Walking Through Mutations in a Minibinder Against the LexA Repressor

The target is a bacterial LexA repressor, a DNA-binding protein best known for holding the genes of the SOS response to DNA damage in check. The binder is a 71-residue minibinder built from three helices.

Target sequence: MNLSAAQNDALKWLRERGGDGCFDNNGIVLAGGETAPIMRATWNALRDLGLIEFYNPRPDRKGRGRIRIAQSQAAGV

Starting binder sequence: MSARDARIRIRLYEEMLREIRRRARRAGSRRAEREFLRKAERILRTSSSVEELRRRLEILPLELDYYLLDQ

The binder's second and third helices faced a patch of the target made from several short pieces: the end of a helix around Glu16, strand residues Asp20, Cys22, Asp24, Leu30 and Arg66, a glycine-rich loop from Ala31 to Glu34, and a second loop from Asn56 to Gly65. The patch mixed small greasy spots with exposed backbone and many charges, a good share of them positive.

In the starting design, the binder's Lys39 and Arg42 reached the target's backbone at Asp20 and Glu16. Ile43, Arg56, Ile59 and Glu63 gathered around the glycine-rich loop. Tyr66, Tyr67, Leu69, Asp70 and Gln71 covered the strands and the second loop.

Structures and binding changes alike were computed, and no measurement has confirmed them. Each candidate was compared with the working design, which was at first the starting design and was replaced only when a candidate was predicted to bind better.

1. Predicted binding affinity following Ile59 to Val, Leu62 to Met and Leu69 to Ile, all on helix 3, turned out much lower. Val59 still sat against the target's Gly33 and Glu34, and Met62 touched Leu30 as lightly as Leu62 had. The visible loss was at position 69, where Leu had rested on Gly63 and Ile only grazed the loop. The three changes came together, so none can be blamed alone. The working design stayed as it was.

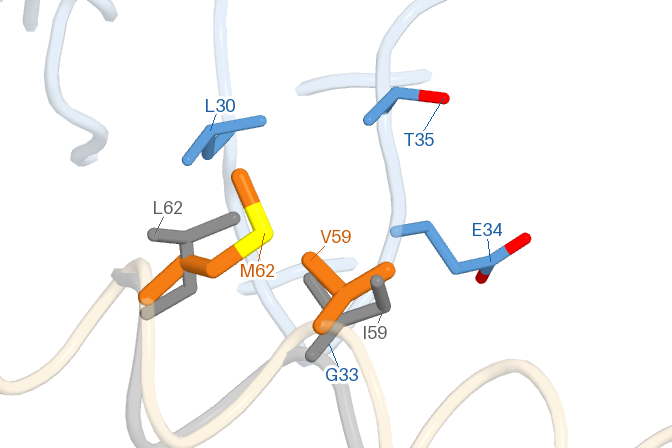
Ile59 to Val and Leu62 to Met in the binder, old side chains gray and new ones orange, with the target's Leu30, Gly33, Glu34 and Thr35 in blue. Each close-up shows one of several predicted models, with close polar atoms joined by dashes; the text counts only contacts that most of the models share.

2. Think of Leu62 to Arg, on helix 3, as a predicted downgrade to binding. Leu62 had lightly touched the target's greasy Leu30, while Arg62 lightly touched Asp24 instead. Tyr66 gained contacts with Cys22 and Asn25, but Lys39 lost its hydrogen bond to the backbone of Asp20, and Tyr67 lost its hold on Cys22 and its backbone bond to Arg66. A likely reason is that a charged side chain suited this greasy spot poorly. The mutation was not kept.

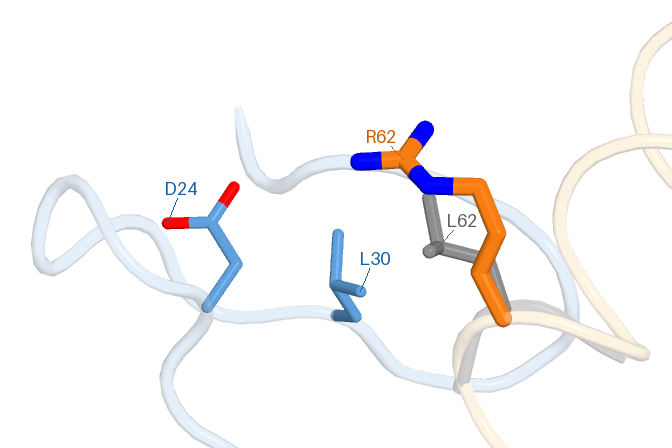
Leu62 to Arg in the binder, with the target's Asp24 and Leu30.

3. The verdict on Arg56 to Lys, Leu62 to Ile and Leu69 to Ala, all on helix 3, was strongly reduced binding, as predicted. Arg56 had paired its charge with the target's Glu34 and hydrogen-bonded to the backbone of Gly32. Lys56 kept the charge pair but lost that bond. Ile62 touched Leu30 no more than Leu62 had, and Ala69 gave up the packing on Gly63, though its backbone bonded to Arg58. The shares of the three cannot be separated here. The working design was unchanged.

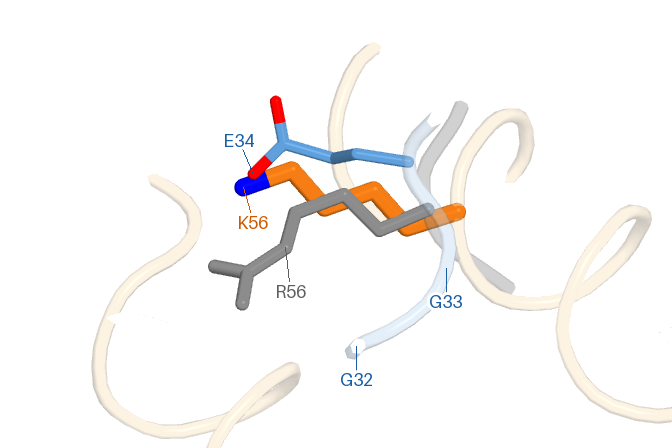
Arg56 to Lys in the binder, with the target's Gly32, Gly33 and Glu34.

4. Predicted binding affinity following Leu69 to Ala, near the end of helix 3, turned out lower. Leu69 had packed on the target's Gly63, whereas Ala69 only brushed Arg61, Lys62 and Gly63. Tyr66 picked up hydrogen bonds to Asn25, which did not make up the difference. The smaller side chain probably left too little greasy surface against the loop. Leu69 was retained.

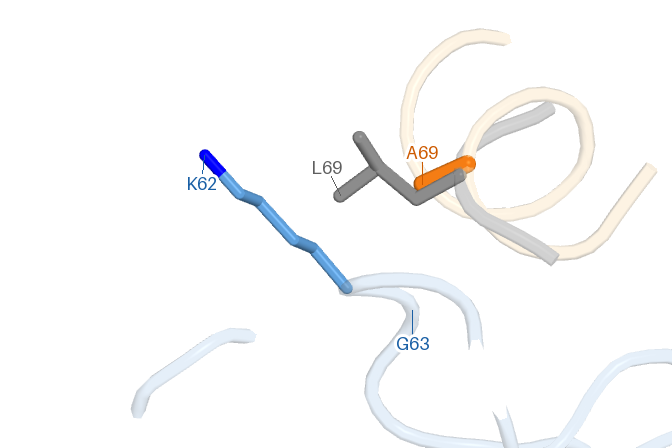
Leu69 to Ala in the binder, with the target's Lys62 and Gly63.

5. Think of Arg55 to Tyr, Arg56 to Asn and Tyr67 to Leu, all on helix 3, as a large predicted downgrade to binding. Arg55 had only skimmed the target's Gly33, but Arg56 had held Glu34 and the backbone of Gly32, and Tyr67 had covered Cys22 and Arg66. The model could not place this candidate on the target with confidence, so its new contacts cannot be read. Losing the positive charge opposite Glu34 may have contributed, but the mutations were tested together. None was carried forward.

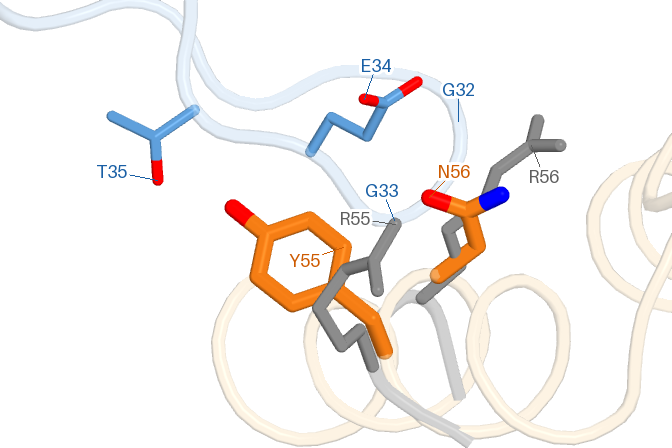
Arg55 to Tyr and Arg56 to Asn in the binder, laid onto the earlier design's pose, with the target's Gly32, Gly33, Glu34 and Thr35.

6. The verdict on Leu69 to Tyr, on helix 3, was strongly reduced binding, again a prediction. Tyr69 packed on the target's Lys62 as well as Gly63, so it touched more at that spot than Leu69 had. Nearby, Tyr66 gained contact with Cys22 while Tyr67 lost it. The larger ring may have crowded its neighbors, although the contacts alone do not account for so large a drop. Leu69 stayed in the working design.

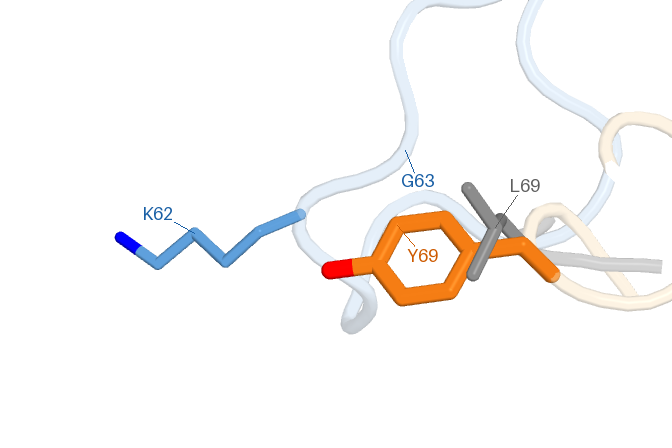
Leu69 to Tyr in the binder, with the target's Lys62 and Gly63.

7. Predicted binding affinity following Arg42 to Glu, on helix 2, turned out much lower. Arg42 had hydrogen-bonded to the backbone of the target's Glu16 and lain against Gly18. With Glu42, no reliable placement of the complex emerged. The mutation reversed the charge, and a negative side chain beside the target's Glu16 would be expected to be unwelcome. Arg42 was kept.

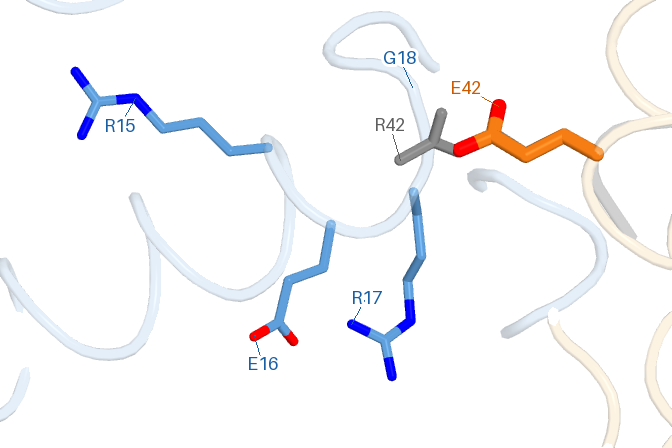
Arg42 to Glu in the binder, laid onto the earlier design's pose, with the target's Arg15, Glu16, Arg17 and Gly18.

8. Think of Lys39 to Arg, on helix 2, as a large predicted downgrade to binding. Lys39 had hydrogen-bonded to the backbone of the target's Asp20. Arg39 carried the same charge, yet the modelled complex was no longer trustworthy. Since charge was conserved, the bulkier end of Arg is the likelier culprit. Lys39 remained.

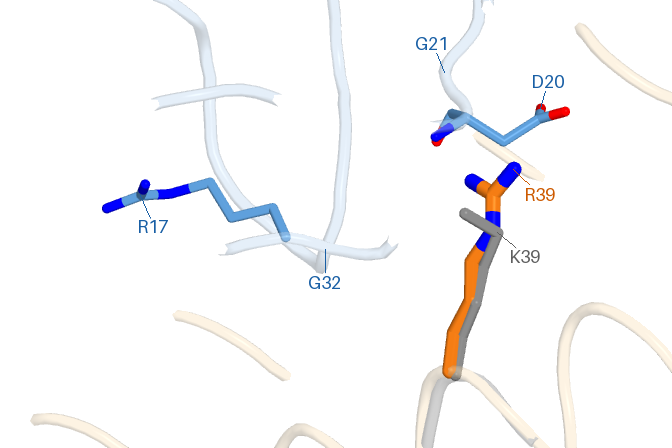
Lys39 to Arg in the binder, laid onto the earlier design's pose, with the target's Arg17, Asp20, Gly21 and Gly32.

9. The verdict on Tyr66 to Ala, on helix 3, was strongly reduced binding by prediction. Tyr66 had spread over the target's Asp24, Asn25 and Leu30, while Ala66 reached only Cys22. The Lys39 bond to the backbone of Asp20 and the Leu69 packing on Gly63 disappeared too. The loss of a large aromatic surface probably explains much of the drop. The working design kept Tyr66.

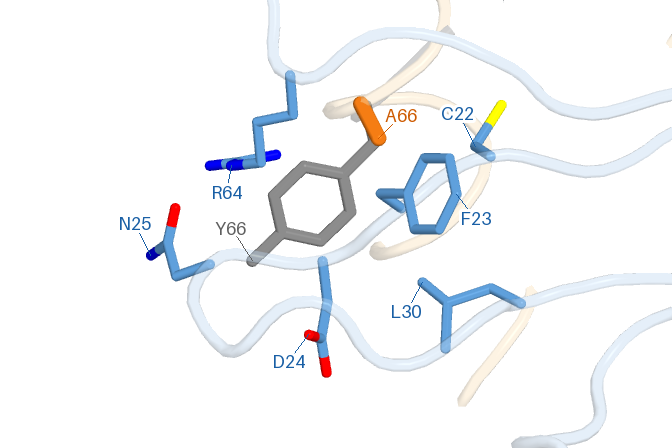
Tyr66 to Ala in the binder, with the target's Cys22, Phe23, Asp24, Asn25, Leu30 and Arg64.

10. Predicted binding affinity following Ile43 to Leu, on helix 2, turned out much lower. Ile43 had packed on the target's Gly32, but Leu43 merely skimmed Gly32 and Gly33. Arg56 also lost its bond to the backbone of Gly32 and its packing on Gly33, despite new contacts from Leu60 and Tyr66. Ile and Leu are equally greasy and equal in size, so the shape of the side chain probably mattered. Ile43 was retained.

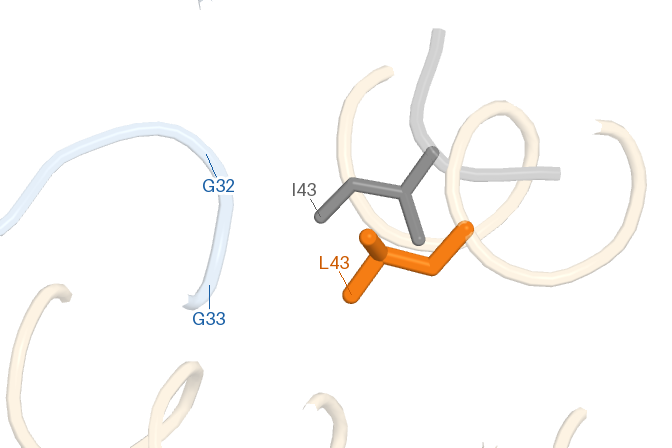
Ile43 to Leu in the binder, with the target's Gly32 and Gly33.

11. Think of Tyr67 to Phe, on helix 3, as a predicted downgrade to binding. Phe67 still packed on the target's Cys22 and Arg66, as Tyr67 had, but the backbone bond from this position to Arg66 was gone, as was the Lys39 bond to the backbone of Asp20. Tyr66 gained contacts with Cys22 and Asn25. The ring was preserved, so the missing polar hydroxyl may have played a part. The mutation was dropped.

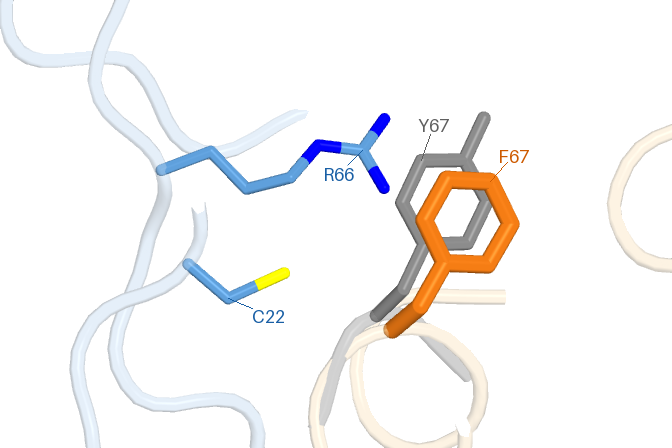
Tyr67 to Phe in the binder, with the target's Cys22 and Arg66.

12. The verdict on Ile43 to Trp on helix 2, with Tyr66 to Leu and Asp70 to Ala on helix 3, was strongly reduced binding, as computed. Ile43 had sat on the target's Gly32, Tyr66 on Asp24, Asn25 and Leu30, and Asp70 had bonded to the backbone of Gly63 and Gly65. The model gave no dependable pose for the triple mutant. Trp may simply have been too bulky beside the glycine loop, but the effects cannot be untangled. The working design stood.

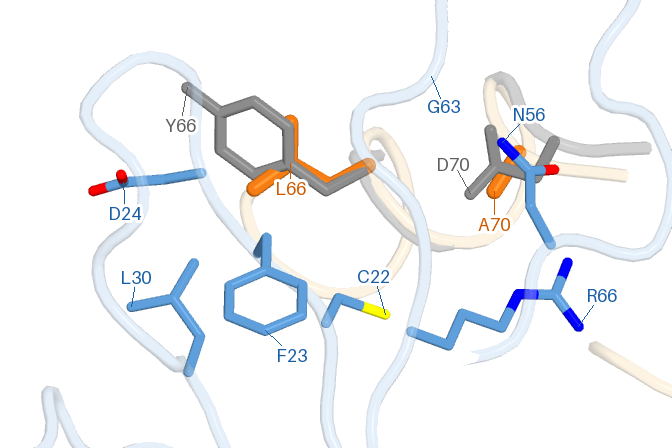
Tyr66 to Leu and Asp70 to Ala in the binder, laid onto the earlier design's pose, with the target's Cys22, Phe23, Asp24, Leu30, Asn56, Gly63 and Arg66.

13. Predicted binding affinity following Val50 to Ala and Asp70 to Thr on helix 3, with Gln71 to Glu at the tail, turned out higher. Position 50 made no steady contact before or after. Asp70 had bonded to the backbone of the target's Gly63 and Gly65, while Thr70 packed on Asn56, Arg58, Gly65 and Arg66 and hydrogen-bonded to Arg66. Gln71 had offered a backbone bond to Arg61, and Glu71 formed a salt bridge with Arg66. That pairing of opposite charges plausibly helped, though the credit is shared. All three mutations entered the working design.

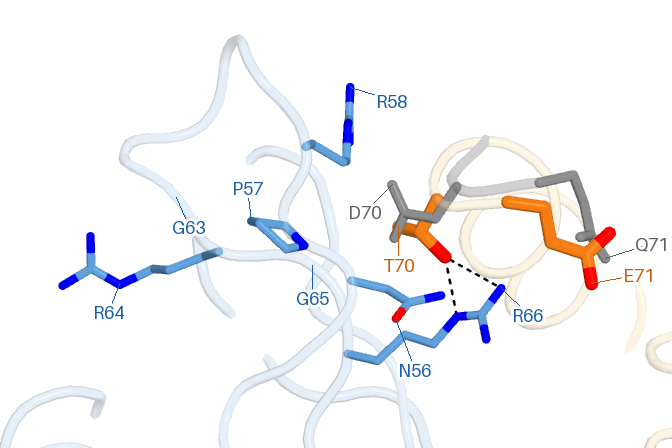
Asp70 to Thr and Gln71 to Glu in the binder, with the target's Asn56, Pro57, Arg58, Gly63, Arg64, Gly65 and Arg66.

14. Think of Ile43 to Val, on helix 2, as a predicted upgrade to binding. Val43 packed on the target's Gly32 just as Ile43 had, and the neighboring Leu60 now packed on Gly33. A slightly smaller greasy side chain may have let the binder settle closer to the glycine loop. Val43 was carried forward.

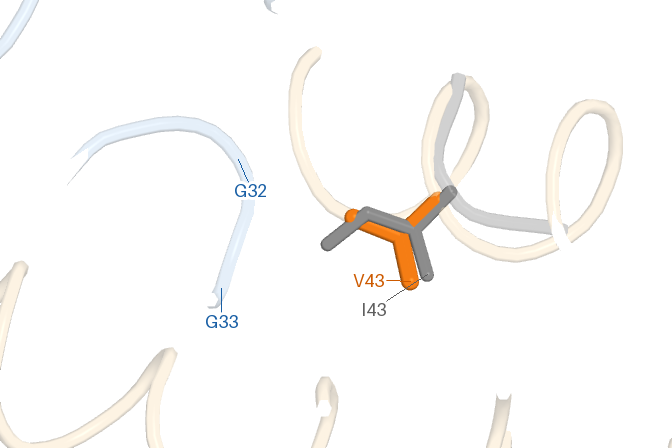
Ile43 to Val in the binder, with the target's Gly32 and Gly33.

15. The verdict on Arg9 to Lys, on helix 1, was essentially unchanged binding, by prediction. Neither side chain made steady contact with the target, and both carry a positive charge, so little difference would be expected. The working design kept Arg9.

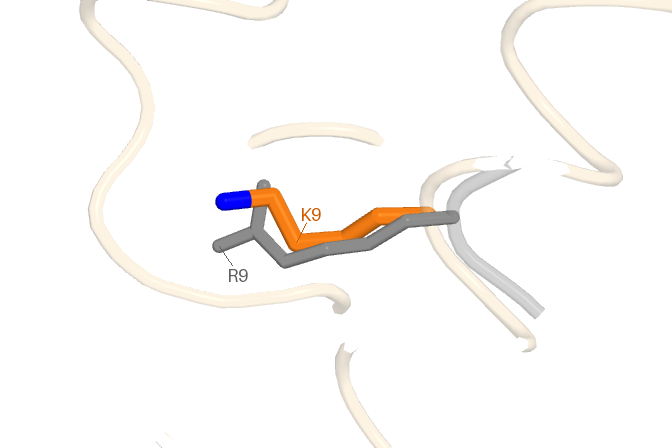
Arg9 to Lys in the binder, with no target residue close enough to be drawn.

16. Predicted binding affinity following Arg42 to Leu on helix 2, with Ile59 to Glu and Glu63 to Ala on helix 3, turned out much lower. Arg42 had served the Glu16 and Gly18 region of the target, Ile59 had packed on Gly33 and Glu34, and Glu63 had bonded to the backbone of Gly32 and Gly33. No convincing pose was found for the candidate. Glu59 would have put a negative charge near the target's Glu34, a probable handicap, but the three mutations were not tested apart. None was adopted.

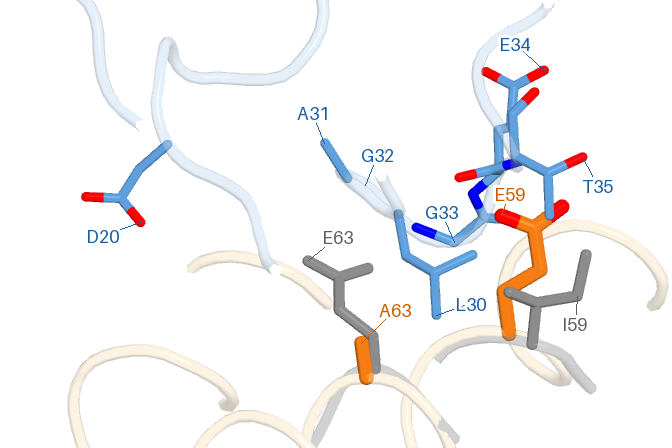
Ile59 to Glu and Glu63 to Ala in the binder, laid onto the earlier design's pose, with the target's Asp20, Leu30, Ala31, Gly32, Gly33, Glu34 and Thr35.

17. Think of Glu58 to Lys, on helix 3, as a predicted upgrade to binding. Neither Glu58 nor Lys58 made steady contact with the target. Elsewhere, Thr70 gained packing on Gly63 but lost contacts with Asn56 and Arg58, the backbone of Glu71 bonded to Arg58, and the binder's Arg31 came close to the target's Arg66, a pairing of like charges. These mixed shifts do not explain the gain. Lys58 joined the working design.

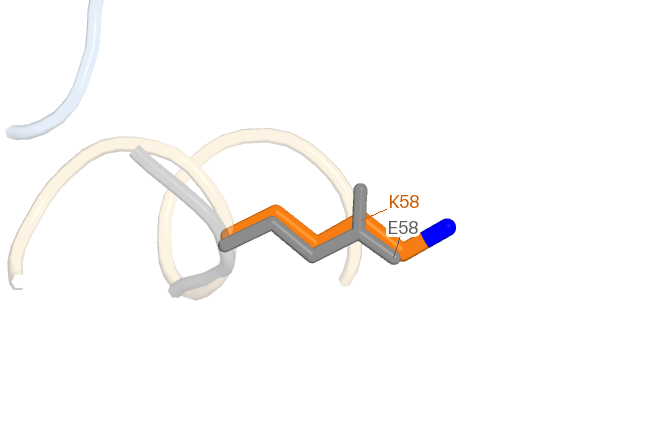
Glu58 to Lys in the binder, with no target residue close enough to be drawn.

18. The verdict on Leu69 to Ala, on helix 3 and now tried in the updated working design, was reduced binding, again predicted. Here Leu69 had only lightly touched the target's Arg58, Arg61, Lys62 and Gly63, and Ala69 made no steady contact at all. The Glu71 backbone bond to Arg58 also vanished. Even a light greasy contact seems to have been worth keeping. Leu69 stayed.

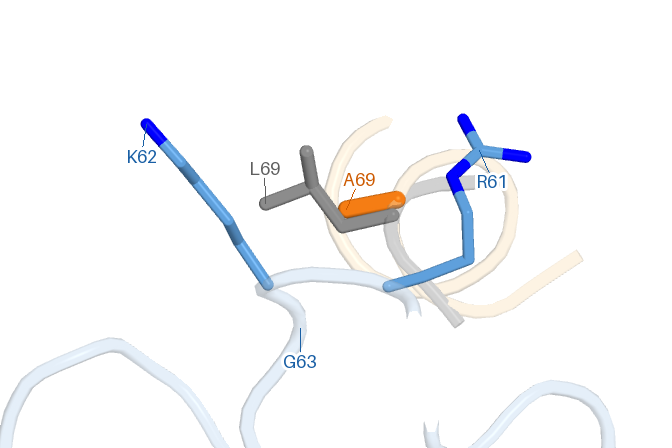
Leu69 to Ala in the binder, with the target's Arg61, Lys62 and Gly63.

19. Predicted binding affinity following Arg56 to Asn, on helix 3, turned out much lower. Arg56 had made a salt bridge with the target's Glu34, packed on Gly33 and hydrogen-bonded to the backbone of Gly32. Asn56 only grazed Gly33 and Glu34, and the backbone bonds from Glu71 to Arg58 and Arg61 were lost as well. Asn is shorter and uncharged, so it probably could not replace the charge pair. Arg56 was retained.

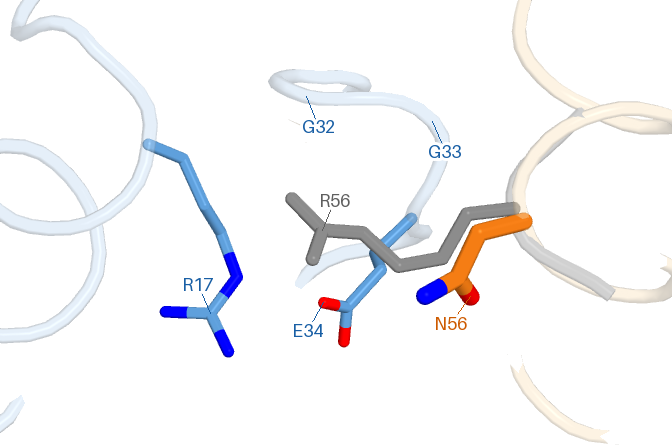
Arg56 to Asn in the binder, with the target's Arg17, Gly32, Gly33 and Glu34.

The best design overall was therefore the working design that took in Glu58 to Lys. It differed from the start by that mutation together with Ile43 to Val, Val50 to Ala, Asp70 to Thr and Gln71 to Glu, and it was predicted to bind far better than the starting design.

Final binder sequence: MSARDARIRIRLYEEMLREIRRRARRAGSRRAEREFLRKAERVLRTSSSAEELRRRLKILPLELDYYLLTE

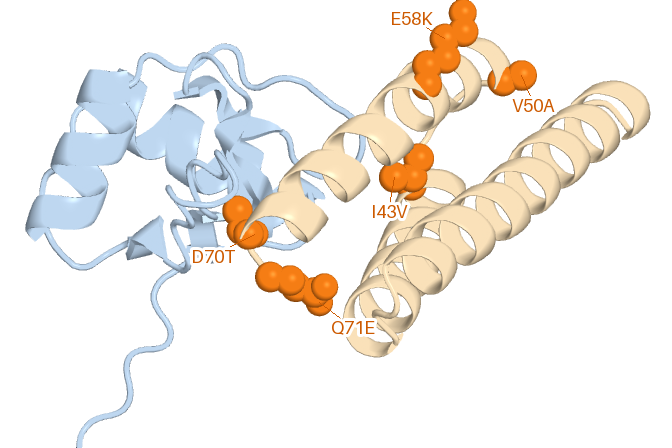
The whole final complex, target pale blue and binder pale orange, with the side chains that differ from the start shown as orange spheres.

What this target wants from a binder

The predictions favored a compact greasy contact over the target's glycine loop. At position 43, Val was preferred to Ile, and Ile to Leu, so a small branched side chain is the safest choice. Trp there failed only in company. Ile59 and Glu63 also served this loop, but their replacements were tested only in groups, so their individual worth is less certain.

Around that contact, the predictions favored well-matched polar anchors. Arg56, facing the target's Glu34, should stay long and positive: Asn alone was costly, and Lys was tried only alongside other changes. Arg42 should not become negative. Lys39 should stay Lys, since even Arg was predicted to be much worse there, which shows that matching charge is not enough.

Over the strands, the favored residues were aromatic. Tyr66 supplied broad contact that Ala could not, and Tyr67 was preferred to Phe. Position 62 favored a greasy side chain over Arg. Position 69 favored Leu: Ala was too small in both settings, and Tyr was worse still.

At the binder's tail, Thr70 and Glu71 suited the target's Arg66, though they arrived together with Ala50. Away from the interface, Lys58 was predicted to help for reasons the contacts do not reveal, while Arg9 to Lys made no clear difference. What the predictions advise against is negative charge near Glu16, bulk at positions 39 and 69, and trimming the side chains that reach Glu34 and the strands.